Binder mutations against an Actinomycetota NADH:flavin oxidoreductase / NADH oxidase family protein

Target sequence: MSAPDVFAPARLGPLTLRNRIIKAATFEHMAPGALVSDDLIEFHRAHAAGGVGMTTVAYCAVAPEGRTERNQIWMRPEALEGLRRLTEAVHAEGAAVSAQIGHAGPVANGKSNGLPALAPTATFSPLSMQRIRRATAADIERITKAHADAALMAAEAGFDLPADHQGQPAVVTRRGHRGGP

Starting binder: MIKIEGSKNFNALLYPIKDSDDYLFVIAFFPDVIKSDKDFEKRQKVLDKIIKEIGDISGGAYYGIVQVGIVPKSKNLPDKIKKLLKKYDKELD

Modelled complex:
């Protein structure tokens, strides 16, 4: 029982992890059709079976135009069942599981998504006119609500702590990766 | 859901979380207030400060336009946030 501190139980907000080992939020590229796949479930289950305290599903777009590619999870009702299956599989192995949600904004993949990426300012080049446009006030309001809906959906699906795009391990710096690419 | 009214720069919302003593806090810029890349960077820093004063951990959409955090429920929390947003509205004049 005298393992290094990394193996001791740890607090992450209201959550107690069995150890301080967290599988970081790295985009898995395992979501055909922007839905949870069996491959994605097995990836996270295997990390949990390997003994990590928490695994983070990354990166789940809150809106379809905010994906870095079309085969990235888009947090929508159709995804809920697969997300539940994923969290249940991870929990069955004794690990916590979180979801990193976000919106890639101007660096989203407009061509892959078939939807213009949204720039926060008008300073992007004329090429933005092809597959990128400036976000309007209505877009920001929609995206704001979409973040809330996605976070609440993650809670409903059984994620232990909905992580933003910059989810962090319990024992390292408070800041990990920034939102977006 | 509680919408925090009165800010000219920020759209801020509190959502209850089922079976939790916490709110989900969501905050975003209105896009029409951003005037340049330098102004955007200034606003991102202000948003980071707001999140730190309200919650512990933050993140969100690319360039920090939208941020999400978890904050404990309290009776005065909506008024506290409203005052905080007014403080930073003045800083962004």
């Amino acid at each position: 029982m005298s393992a290094p501190d990394v193996f001791a139980p740890a607090r992450l907000g209201p959550l107690t992890l069995r150890n301080r080992i967290i599988k970081a939020a790295t985009f898995e590229h395992m979501a055909p059709g922007a839905l949870v796949s069996d491959d994605l479930i097995e990836f996270h289950r295997a990390h949990a079976a390997g003994g990590v305290g928490m695994t983070t599903v990354a990166y789940c777009a809150v809106a379809p135009e905010g994906r870095t590619e079309r085969n990235q999870i888009w947090m929508r009702p159709e995804a809920l069942e697969g997300l539940r299956r994923l969290t249940e599989a991870v929990h069955a192995e004794g690990a916590a599981v979180s979801a990193q949600i976000g919106h890639a904004g101007p660096v989203a993949n407009g061509k892959s998504n078939g939807l213009p990426a949204l720039a926060p300012t008008a300073t992007f080049s004329p090429l933005s006119m092809q597959r990128i446009r400036r976000a309007t006030a209505a877009d920001i309001e929609r995206i704001t609500k979409a973040h809330a809906d996605a976070a609440l959906m993650a809670a409903e699906a059984g994620f232990d702590l909905p992580a933003d795009h910059q989810g962090q391990p319990a024992v390292v710096t408070r800041r990990g990766h920034r939102g977006g690419p | 859901m509680i919408k925090i009214e009165g800010s000219k720069n920020f759209n801020a919302l509190l959502y209850p979380i089922k079976d939790s003593d916490d709110y989900l806090f969501v905050i975003a810029f209105f896009p029409d207030v951003i005037k340049s890349d330098k102004d955007f960077e200034k606003r991102q820093k202000v948003l980071d400060k707001i999140i730190k004063e309200i919650g512990d951990i933050s993140g969100g959409a690319y360039y920090g336009i939208v941020q999400v955090g978890i904050v404990p429920k309290s009776k005065n929390l909506p008024d506290k946030i409203k005052k905080l947003l007014k403080k930073y509205d003045k800083e962004l004049d």

Every structure and outcome here reflects a prediction model's view of the interface, not a laboratory measurement.

1. The starting binder is the first template, and I57->V shortens a loop residue with no steady target contact. The mutation yields a binder predicted to grip the target less firmly. The design has no reliable pose, and the contacts do not explain why one methyl group matters.

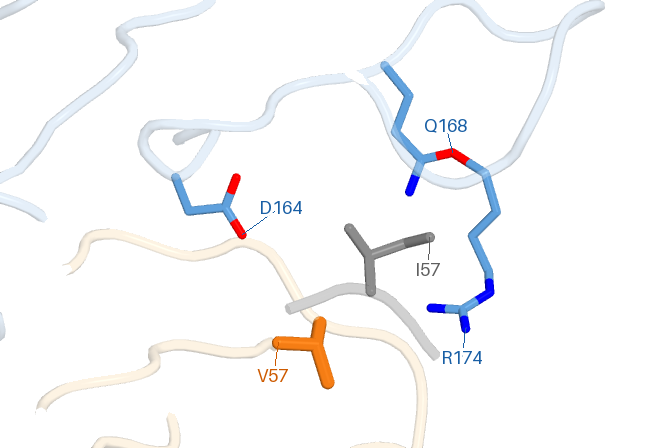
I57->V laid onto the template's pose, with the old side chain gray, the new one orange and target D164, Q168 and R174 blue. These views use one predicted model apiece and draw its polar contacts as dashes; only those that persist from model to model count as bonds in the text.

2. Q44->W puts a large aromatic group in the binder's first helix, where glutamine makes no lasting contact with the target. Upon this mutation, the complex is predicted to form less readily. The binder cannot be placed with confidence, so the cause remains unclear.

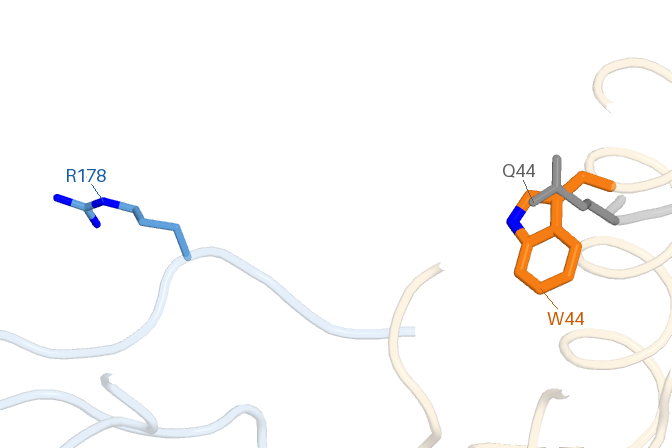
Q44->W, shown with target R178.

3. V68->H changes a residue in binder strand 5 that rests against target H147. In the predicted ranking, this design falls far below the template. No dependable pose emerges; the larger, more polar histidine probably fits poorly where a compact hydrophobic side chain meets the target's ring.

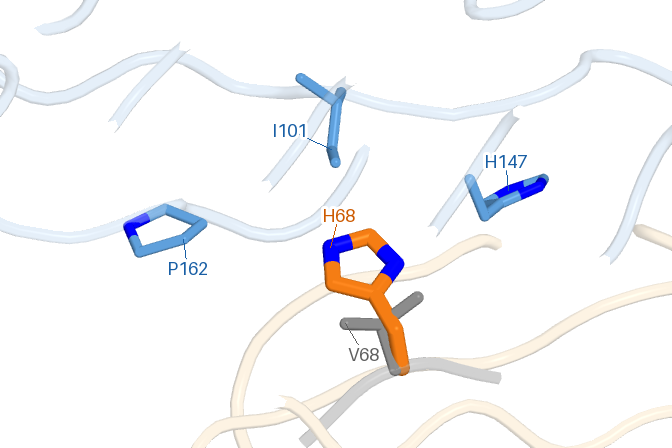
V68->H, with target I101, H147 and P162.

4. Y62->D replaces a tyrosine in binder strand 4 that lies against target G105. The mutation is expected to lower affinity sharply. The binding geometry becomes uncertain, plausibly because a short, charged side chain cannot cover the backbone around a glycine as a flat ring can.

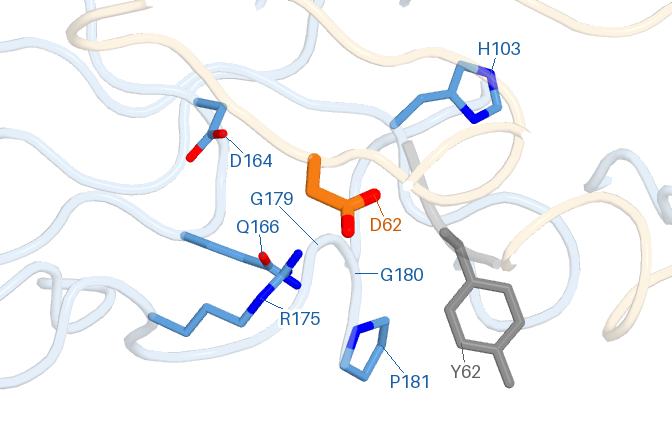
Y62->D laid onto the template's pose, with target residues including H103, D164 and R175.

5. A61->S adds a hydroxyl to a strand 4 residue that only grazes target H103 and H147. It yields a binder predicted to hold the target more firmly, and this becomes the template. Binder S61 forms a backbone-to-backbone hydrogen bond with target H103. Since that bond does not use the hydroxyl, serine may help indirectly, by favoring a suitable strand conformation.

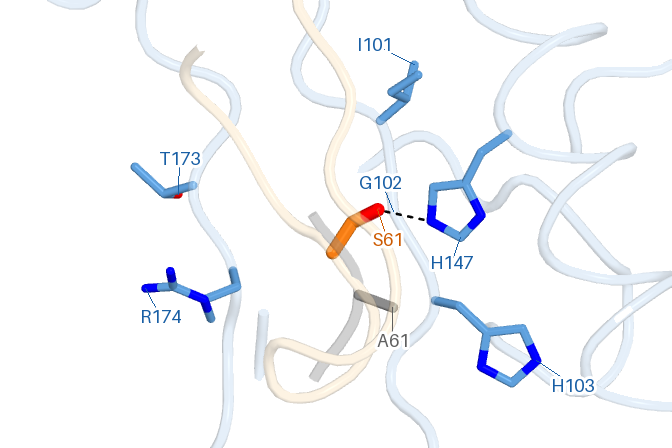
A61->S, with target residues including G102, H103 and H147.

6. G60->A adds a methyl group in binder strand 4, where glycine has no consistent target contact. The modelled complex forms less readily, so the template keeps glycine. Binder A60 does meet target I101, but a side chain here may hinder the close approach of the two backbones.

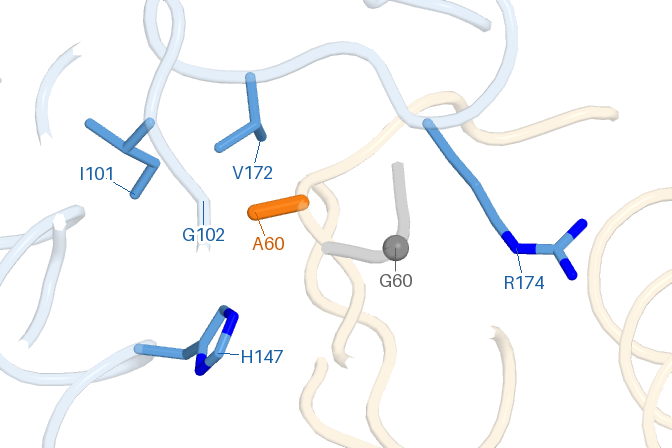
G60->A, with target residues including I101, G102 and H147.

7. Y62->E replaces a binder tyrosine that now contacts target H103, G105, P120, I140 and I143 and hydrogen-bonds to the backbone of target L118. The design is predicted to underperform the template by a wide margin. As with aspartate, no convincing pose results, suggesting that a carboxylate cannot stand in for the ring in this partly hydrophobic site.

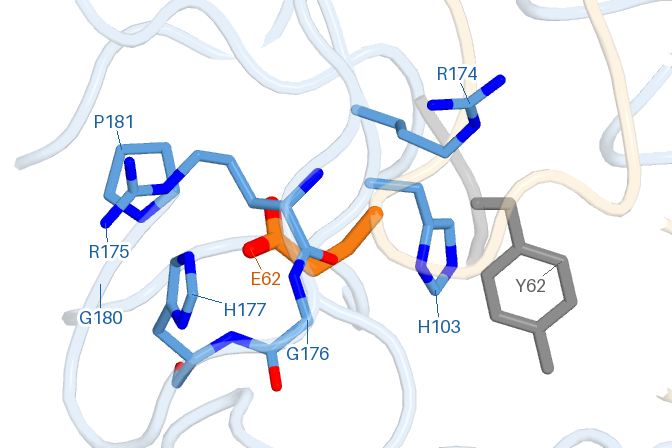
Y62->E laid onto the template's pose, with target residues including H103, R174 and R175.

8. G59->L places a hydrophobic side chain in binder strand 4, where glycine only brushes target A170. The mutation is expected to raise affinity greatly and is carried forward. Binder L59 lightly touches target I101, A151, P162 and H165. The pose shifts: binder D37 takes over from F40 in packing against target T121, and binder Y62 leaves target I140. Such light contacts hardly explain so large a gain; leucine may also steady the strand, being less flexible than glycine.

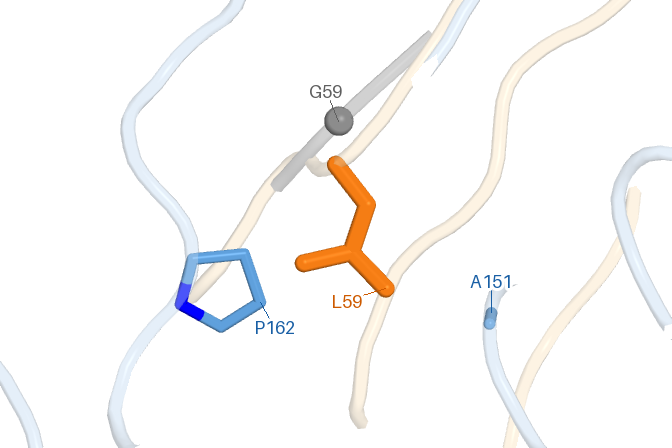
G59->L, with the old binder laid onto the new pose beside target A151 and P162.

9. Y63->I alters a binder loop residue that sits against target P106 and P120. It yields a binder with a far weaker predicted grip than the template's. I63 retains only target P120. As the binder moves, its F40 gains target P120, but its D37 stops packing against target T121 and its S61 loses a backbone hydrogen bond to target H147. The broad aromatic ring is probably needed to reach both prolines.

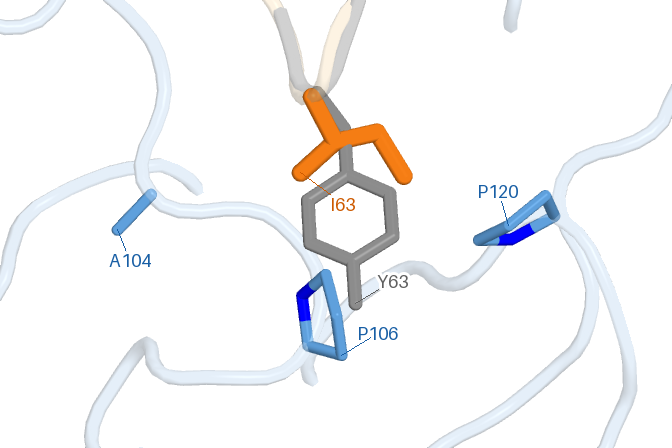
Y63->I, with target A104, P106 and P120.

10. S61->W enlarges the binder residue whose backbone hydrogen-bonds to target H103 and H147. Upon this mutation, the complex is predicted to form much less readily. Both bonds survive, but the binder shifts: its Y62 gains target I140, while its D37 loses packing and a hydrogen bond with target T121. Making room for the indole seems to disturb contacts elsewhere.

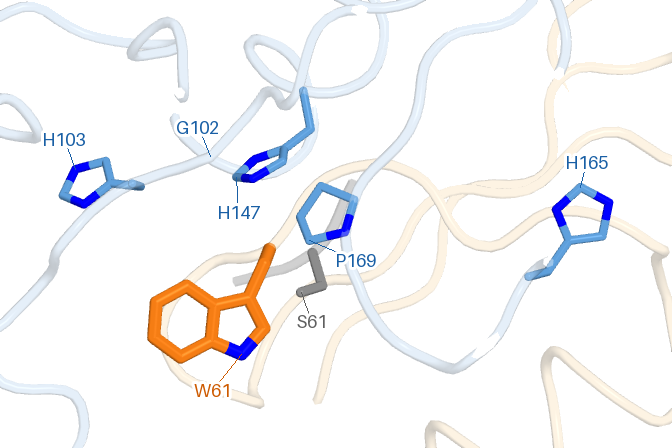
S61->W, with target residues including H103, H147 and H165.

11. G60->W replaces a binder glycine that now makes glancing contact with target I101 and H147. Its computed standing is far below the template's. No reliable pose is found. Together with the smaller penalty for alanine, this suggests a tight space in which added bulk is increasingly costly.

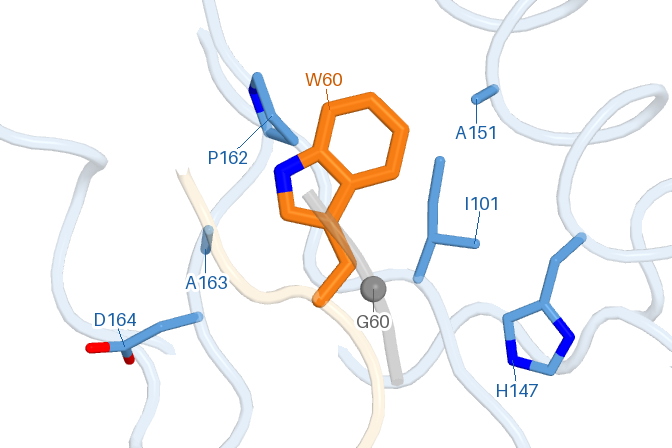
G60->W, with target residues including I101, H147 and P162.

12. P31->A removes the proline ring from a binder loop that leans on target helix residues A137 and I140. The mutation is expected to leave affinity about the same, and the template is unchanged. A31 keeps both contacts. In a shifted pose, binder F40 gains target P120 and T121, and binder Y62 gains target I140; binder D37 and I65 lose packing against target T121 and P120, respectively. These exchanges may roughly cancel.

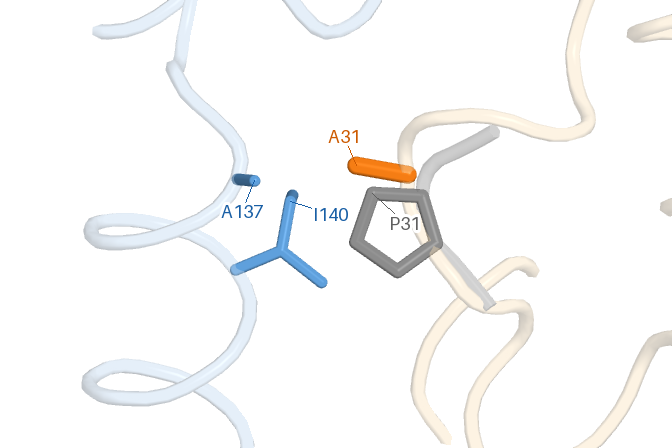
P31->A, with target A137 and I140.

13. P31->V puts a branched side chain at the same contact with target A137 and I140. It yields a binder predicted to grip about as firmly as the template, so proline stays. V31 retains only target I140. The pose moves, with binder F40 and Y62 making the same gains as in the alanine design, while binder D37 loses packing and a hydrogen bond with target T121. The position appears to tolerate several small nonpolar residues.

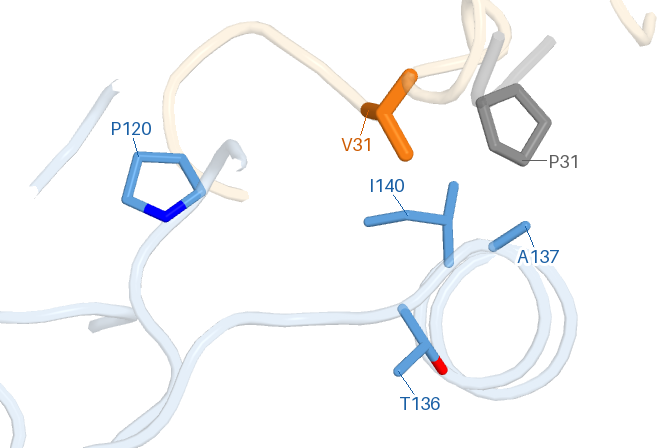
P31->V, with target P120, T136, A137 and I140.

14. Y62->F removes the hydroxyl from a binder tyrosine that contacts target H103, G105 and I143 and hydrogen-bonds to the backbone of target L118. The complex is modelled to form less readily, and tyrosine is retained. F62 keeps the packing and adds target L118, P120, A135 and I140, but the hydrogen bond is gone, and a shift costs binder D37 its packing against target T121. Extra nonpolar contact apparently cannot replace the hydroxyl's anchoring role.

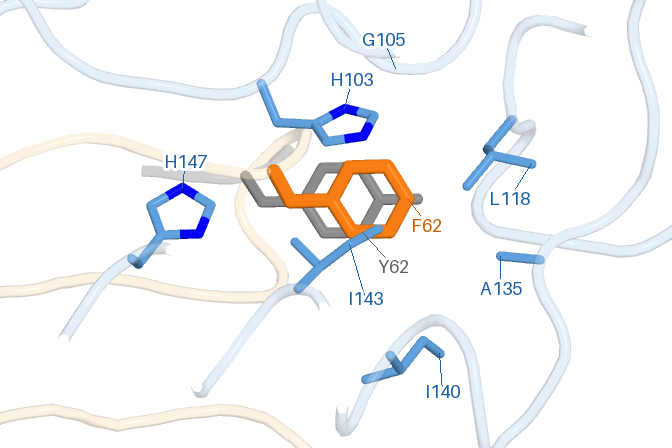
Y62->F, with target residues including H103, G105, L118 and I143.

15. L24->I moves the branch point of a side chain in binder strand 3 that lies against target helix residues A148, A151 and L152. The mutation is expected to raise affinity and is kept. I24 contacts target A151 and L152 but no longer A148, so contacts alone do not explain the gain. Isoleucine's preference for strands may contribute.

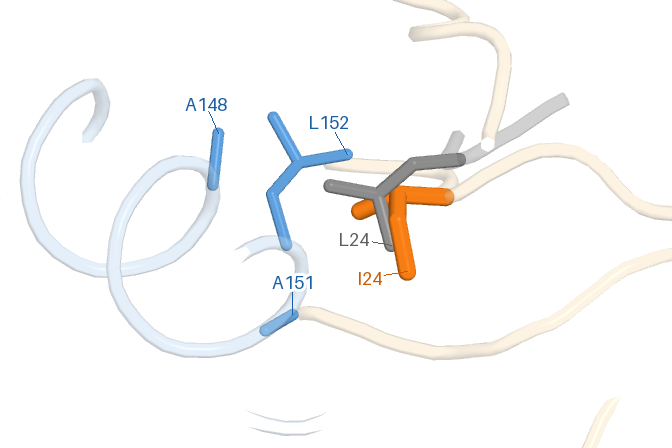
L24->I, with target A148, A151 and L152.

The best design overall is L24->I/G59->L/A61->S, which ranks far above the starting binder and has a confidently predicted interface.

Its sequence: MIKIEGSKNFNALLYPIKDSDDYIFVIAFFPDVIKSDKDFEKRQKVLDKIIKEIGDISLGSYYGIVQVGIVPKSKNLPDKIKKLLKKYDKELD

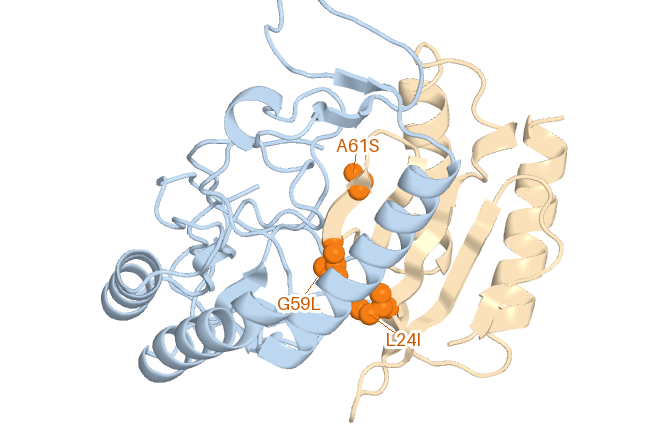
The whole final complex, with the target pale blue, the binder pale orange and the side chains of L24->I/G59->L/A61->S as orange spheres.

The predictions favor a binder whose strand 4 pairs with a target loop, through backbone hydrogen bonds from binder L59 and S61 to target I101 and H103. Among the residues tried, this strand does best with leucine at 59, glycine at 60 and serine at 61. Two tyrosines follow: binder Y62 supplies a ring and a hydrogen bond to target L118, and binder Y63 spans target P106 and P120.

The target helix from T144 to L152 is covered by largely hydrophobic binder side chains: Y15, I24, V26, A28, V66 and V68. Binder I57 and I70 meet target A163. Binder D37 hydrogen-bonds to target T121 and T123, and binder D22 to target H165, though neither aspartate is tested by mutation. Binder position 31 accepts proline, alanine or valine.

Within the binder, the predictions argue against acidic residues or loss of the hydroxyl at 62, loss of the ring at 63, a side chain at 60 and great bulk at 61, as well as V68->H, I57->V and Q44->W.